# A minibinder against plastocyanin

The target is plastocyanin from Sulfitobacter.

Target sequence: MLKYSRKSALAFASALSLLASTAQAEEHVVLVLDGSYFPSLVYASPGDTIVFQNDSDNSQTVSGPEGSWTSGPMSPDAEYSLQLEETTPLTFSGEGSDGEMAEGEISYASAPGASE

Starting binder: MSLKEKLEKVAEQMDPGTKRFAKDVLKKGKRSIRERIFKRMKEIAKKNPPLYSEAFKKFLELLEELLKEEEQ

Folding the sequences together gives this model.
């Protein structure tokens, strides 16, 4: 009768220390004036937030394409936060008081020079 | 050449979106609004300094000078 010898199970742990750089979502501020944005091109990632901040002295509305989202009217100094998702349309716009269109763009690509 | 004229000239060297915003800043009638926007532009630029041109950096320097001049 064979007695079963206990061999310790080999735990194959790749000691990948996942001392996590948890990827933290970032906030990106966009300043809104009457007919313009700064920056007008935002480099971000899905999961980030864009904070639109009305720095003009009148009401401003920022919207996605075809009204897919909208800040609604922002009074002076008001803010609106847009949560970015993989499927978020990557442009935004608003009409200034004189009928000029402010236009902005979001890019999920790496910023120029970011990998250097 | 006045500071505003220098600012307009430097703004012409920037990308179209930033140029349009810079010109809108210069059109603001209230110094307090221009000063607030200046401080916020600096904070945004610090976050991503490689993304901003030498013309933009010069614009901020001249805008700071303009704000000091307007305070007098």
């Amino acid at each position: 009768m064979l007695k079963y010898s206990r061999k310790s199970a080999l735990a194959f742990a790749s000691a990948l220390s996942l001392l996590a750089s948890t990827a933290q979502a970032e906030e990106h501020v966009v300043l809104v004036l009457d007919g313009s944005y700064f920056p007008s091109l935002v480099y971000a990632s899905p999961g980030d937030t864009i904070v639109f901040q009305n720095d003009s002295d009148n009401s401003q509305t920022v919207s996605g394409p075809e009204g897919s989202w909208t800040s609604g009217p922002m009074s002076p100094d008001a803010e609106y936060s847009l949560q970015l998702e993989e499927t978020t349309p990557l442009t935004f716009s608003g009409e200034g008081s004189d009928g000029e269109m402010a236009e902005g763009e979001i890019s999920y690509a790496s910023a120029p020079g970011a990998s250097e | 050449m006045s500071l505003k004229e220098k600012l307009e000239k430097v703004a012409e060297q920037m990308d179209p979106g930033t140029k349009r915003f810079a010109k809108d800043v210069l059109k603001k009638g209230k110094r307090s609004i221009r000063e607030r926007i200046f401080k916020r532009m600096k904070e945004i630029a610090k976050k991503n300094p490689p993304l901003y041109s030498e013309a933009f950096k010069k614009f901020l320097e001249l805008l700071e000078e303009l704000l000091k001049e307007e305070e007098q």

Nothing here has been measured: the structures and all effects on binding are computed predictions.

## Around the target's D55

We begin with R36→E and R40→L on binder helix 3. R36 forms a salt bridge with target D77, while R40 lies against L31, hydrogen-bonds to Q53 and pairs with D55. Predicted affinity is far lower, so the starting design remains our baseline. E36 finds no partner, and L40 keeps only L31. Removing positive charge beside these aspartates probably hurts.

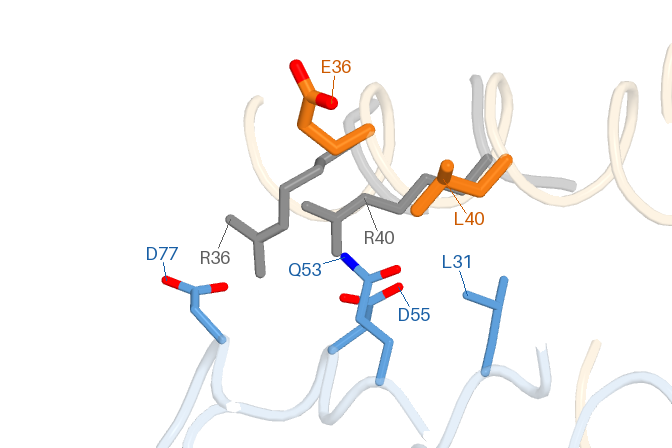
R36→E and R40→L near target L31, Q53, D55 and D77, with old side chains gray, new ones orange and target residues blue. The close-ups each come from a single predicted structure, whose polar contacts are dashed; the description keeps to bonds found in a majority of the models.

Now take R40→L alone, replacing the arginine that reaches target L31, Q53 and D55. Predicted affinity is lower, and the baseline stays. Leucine touches L31 but cannot make the polar bonds. The drop is smaller than before, suggesting that E36 carried its own cost.

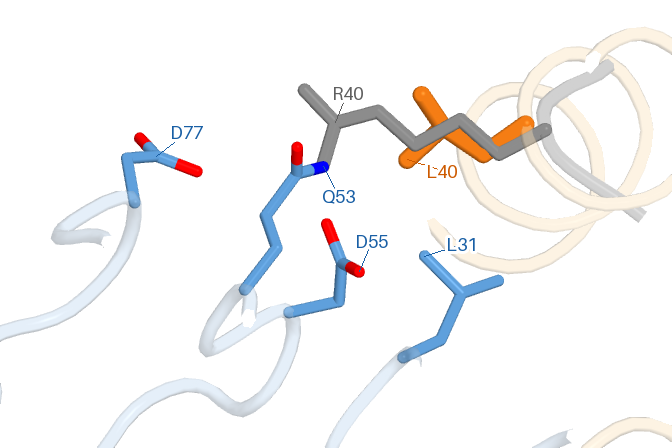
R40→L with target L31, Q53, D55 and D77.

## Helix 2 and the target's F38

The next step pairs F21→V with F56→I. Binder F21 spreads across target L31, L33, S36, Y37 and F38, and helix 4's F56 also meets F38. Predicted affinity falls a long way, and we discard both. No reliable bound arrangement emerges; perhaps the smaller side chains cannot replace the rings.

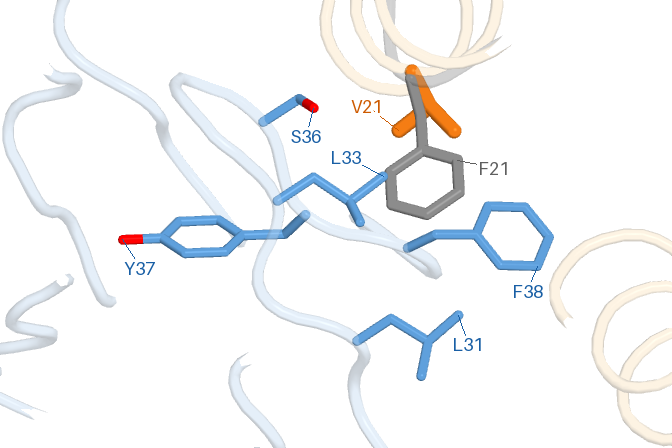
F21→V with target L31, L33, S36, Y37 and F38.

Consider F21→P with D24→G. Beside F21's broad contact, binder D24 touches target L33 and hydrogen-bonds to S36. Here predicted affinity is much lower, leaving the baseline in place. The binder shifts: P21 reaches only Y37 and F38, G24 has no lasting contact, and binder R20 loses its backbone hydrogen bonds. Proline and glycine may also destabilize the helix.

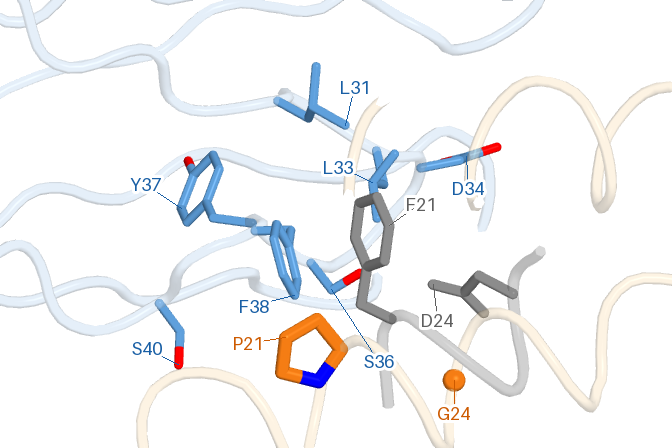
F21→P and D24→G near target L33, S36, Y37 and F38.

## Along helix 3

We try I33→V and R40→F together. Binder I33 only grazes target D55 and D57, whereas R40 bonds to Q53 and D55. The pair gives lower predicted affinity and is dropped. V33 still brushes D55, and F40 lies against V29, L31, F38 and P39. That hydrophobic contact apparently fails to repay the lost polar bonds.

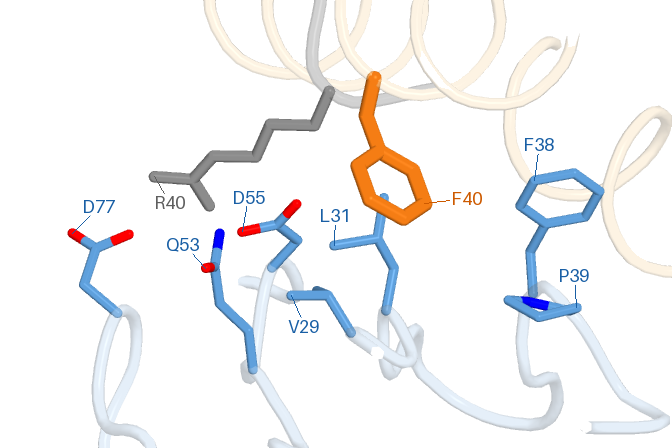
R40→F among target V29, L31, F38, P39, Q53 and D55.

Next come R36→V, replacing the partner of target D77, and I44→L, where isoleucine covers target V29, L31 and F38. Predicted affinity goes down, so neither is kept. L44 holds the same neighbors, while V36 has none. The missing salt bridge is a plausible cause, though leucine's shape could matter too.

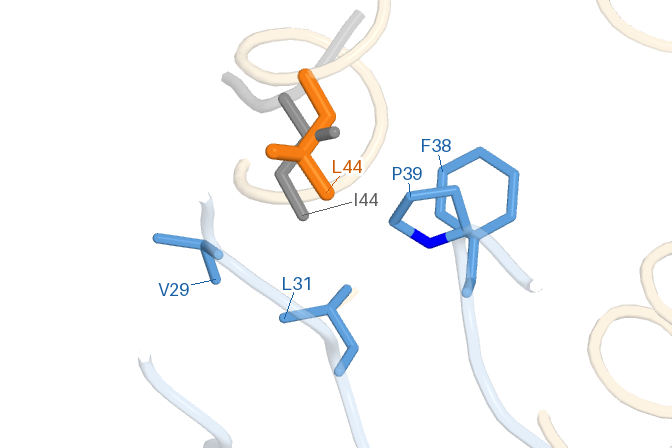
I44→L with target V29, L31, F38 and P39.

What about I33→V alone, at that glancing contact with target D55 and D57? Predicted affinity is about the same, and we keep the baseline. Valine skims the same residues, which points to F40 as the main liability in the earlier pair.

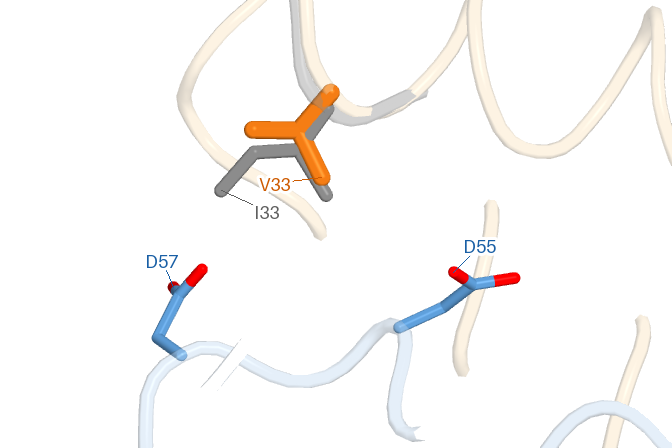
I33→V beside target D55 and D57.

## The hydrophobic patch and its borders

F21→M changes only the ring that spans target L31, L33, S36, Y37 and F38. The result is far lower predicted affinity, and phenylalanine stays. M21 retains just L33 and F38, and binder I44 loses V29 and L31. Hydrophobicity alone seems insufficient: a broad, rigid ring probably seats the surrounding interface.

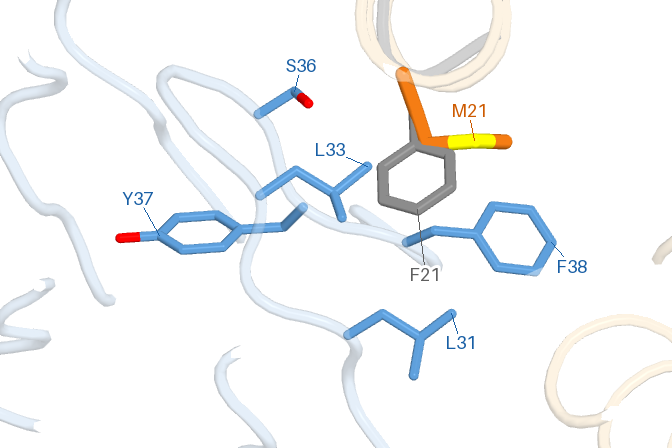
F21→M with target L31, L33, S36, Y37 and F38.

Now R40→Y comes with L51→S. R40 bonds to target Q53 and D55, and L51, in a binder loop, rests on target Y43. Predicted affinity is sharply lower; both changes are set aside. Y40 touches only L31, S51 contacts nothing consistently, and binder I44 loses V29 and L31. Lost charge and lost packing may both contribute.

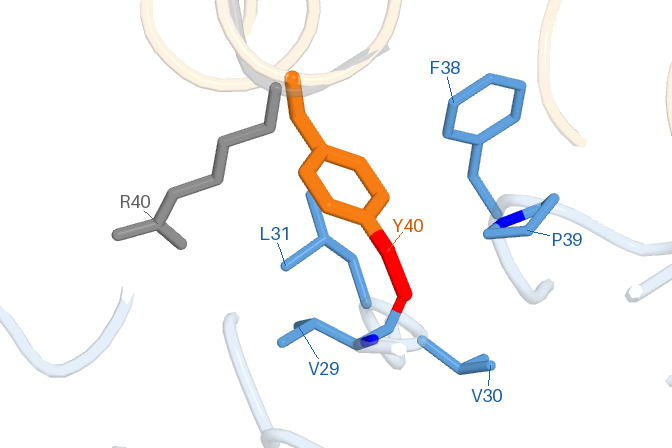
R40→Y near target V29, L31, F38 and P39, with the old binder laid onto the new pose.

We turn to I44→Y and Y52→F. Binder I44 covers target V29, L31 and F38, and loop residue Y52 touches F38. With lower predicted affinity, this variant is left behind. F52 preserves its contact, but Y44 gives up V29 and L31 while reaching P39. Tyrosine may be too bulky here.

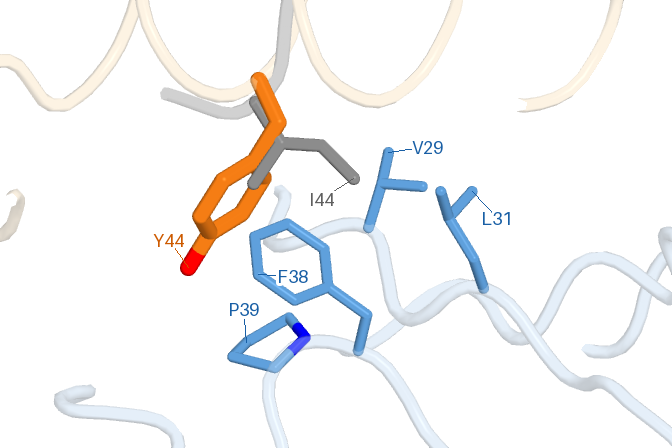
I44→Y with target V29, L31, F38 and P39.

The following step combines R20→K and F21→K. Next to F21's hydrophobic seat, binder R20 touches target S36, pairs with E100 and hydrogen-bonds to the backbones of G35 and M101. Predicted affinity ends up far lower, and the baseline holds. The binder has no dependable placement, plausibly because a charge now faces the greasy patch.

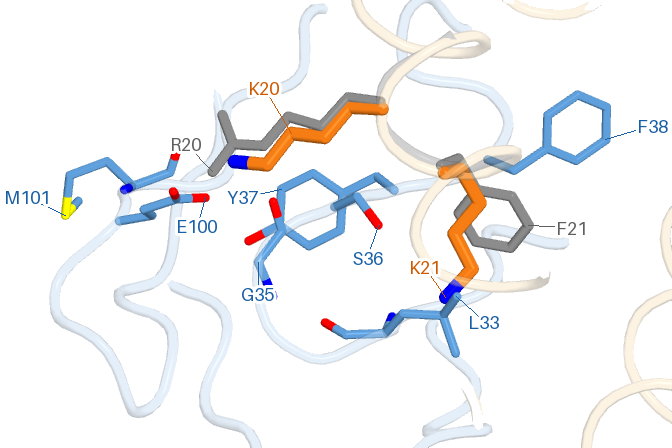
R20→K and F21→K near target G35, S36, F38 and E100, with the variant laid onto the earlier design's pose.

## The polar flanks

R40→K again replaces the arginine at target L31, Q53 and D55. Predicted affinity is higher, and this becomes the baseline. Lysine keeps the L31 contact, the Q53 hydrogen bond and the D55 salt bridge. Retaining charge likely separates it from leucine, phenylalanine and tyrosine, but the contacts do not explain its advantage over arginine.

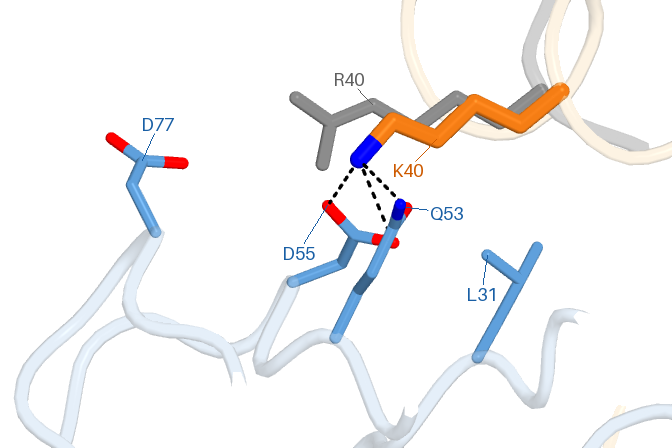
R40→K with target L31, Q53, D55 and D77.

On helix 2 we make G17→K and R20→K. G17 only skims target Y37 and S40; R20 engages G35, S36, E100 and M101. Predicted affinity rises, so both join the baseline. K17 rests against S40, K20 keeps G35 and S36 but loses the others, and binder K28 gains a salt bridge with D57. Replacing glycine may steady the helix, though neither change is tested alone. K20's acceptability here implicates K21 in the earlier loss.

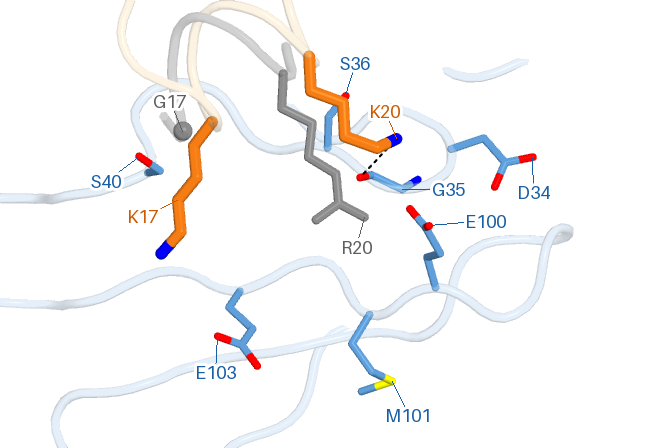
G17→K and R20→K near target G35, S36, S40, E100 and E103.

## Loops and outer helices

Take P50→G with F56→L. Binder loop residue P50 has no regular target contact, and F56 meets target F38. Predicted affinity is essentially unchanged, and neither is adopted. G50 stays clear, L56 still meets F38, and binder Y52 adds P39. Position 56 apparently does not require a ring.

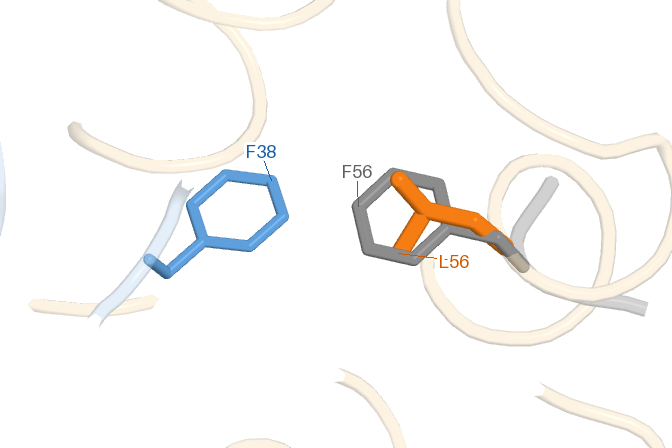
F56→L beside target F38.

Then we have K9→E and K28→Q. K9, on binder helix 1, is out of contact, while loop residue K28 pairs with target D57. This step yields higher predicted affinity and a new baseline. E9 remains uninvolved, and Q28 gives up the salt bridge, merely brushing L33. Binder R36 gains a bridge to D55 and I37 meets L33, so the benefit may be indirect.

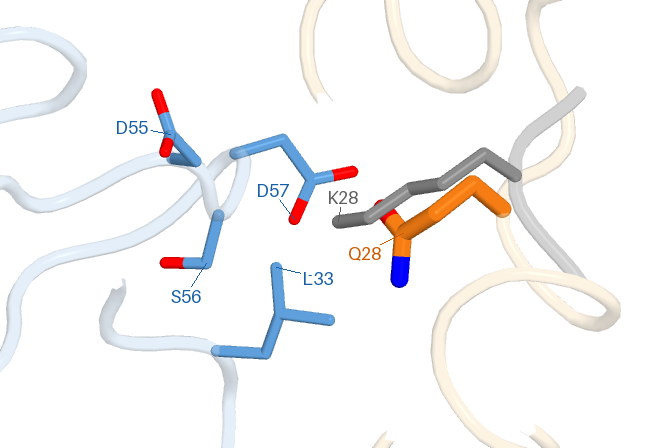
K28→Q near target L33, D55, S56 and D57.

R36→N arrives with L51→W. Binder R36 now bridges target D55 and D77, and L51 rests on Y43. Predicted affinity is lower, so we retain both old residues. N36 only grazes D55, and W51 finds no stable contact. Either the missing charge or the oversized ring could be responsible.

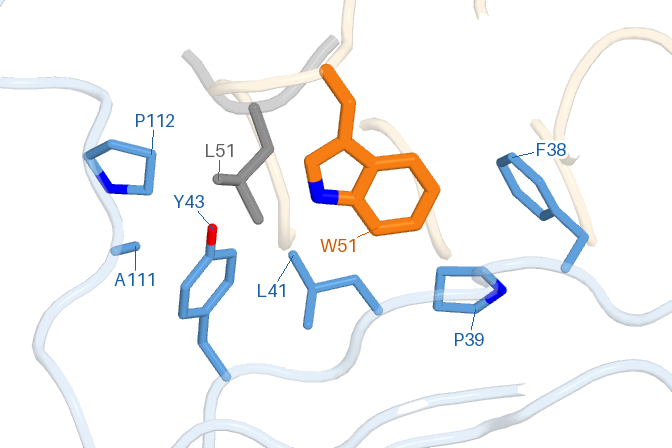
L51→W near target F38, P39, Y43 and P112.

Now consider I33→S and E71→A. Binder I33 lightly brushes target D55, and E71 on helix 4 has no target partner. Predicted affinity comes out higher, and we carry both forward. Neither new residue makes a lasting contact, but binder R36 trades its D77 salt bridge for a hydrogen bond to D55's backbone. Serine may give it room, though the cause is uncertain.

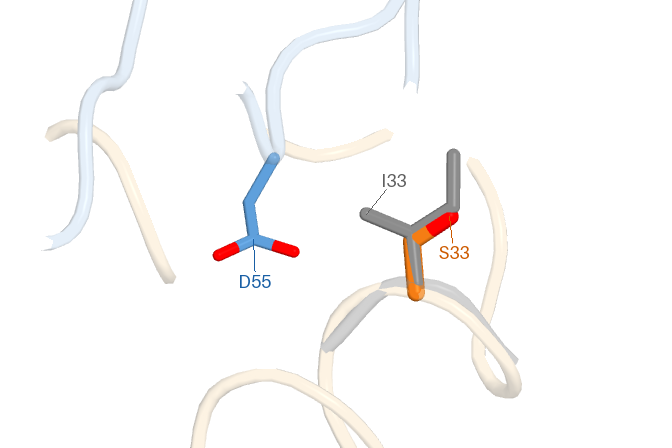
I33→S beside target D55.

## What this surface asks of a binder

The best design carries K9→E, G17→K, R20→K, K28→Q, I33→S, R40→K and E71→A. Its predicted affinity is far higher than at the start, and its interface is modelled with confidence.

Final binder: MSLKEKLEEVAEQMDPKTKKFAKDVLKQGKRSSRERIFKKMKEIAKKNPPLYSEAFKKFLELLEELLKEEAQ

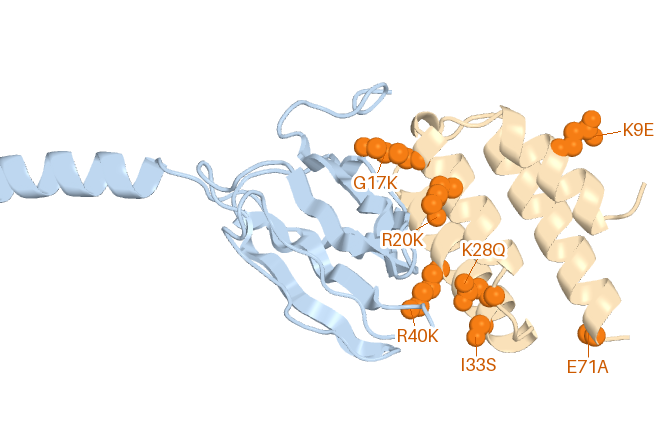
The final complex, with the target pale blue, the binder pale orange and side chains that differ from the start as orange spheres.

The predictions favor a hydrophobic center around target L31, L33 and F38. Binder F21 anchors it, and even methionine substitutes poorly. Compact I44 covers target V29 and L31, while binder M41, Y52 and F56 surround F38, with leucine apparently tolerated at 56. Binder L51 reaches target Y43.

Beside that center, they favor positive charge facing target D55: lysine at binder position 40, which also bonds to Q53, and probably arginine at 36. On helix 2, K17 and K20 are favored as a pair, and D24 keeps its hydrogen bond to target S36. Salt bridges to target D57, D77 and E100 appear dispensable.

The predictions argue against replacing the ring at binder position 21 or putting uncharged residues at 40. More tentatively, because these changes come in pairs, they disfavor removing the positive charge at 36, placing bulky rings at 44 or 51, and adding helix breakers to helix 2.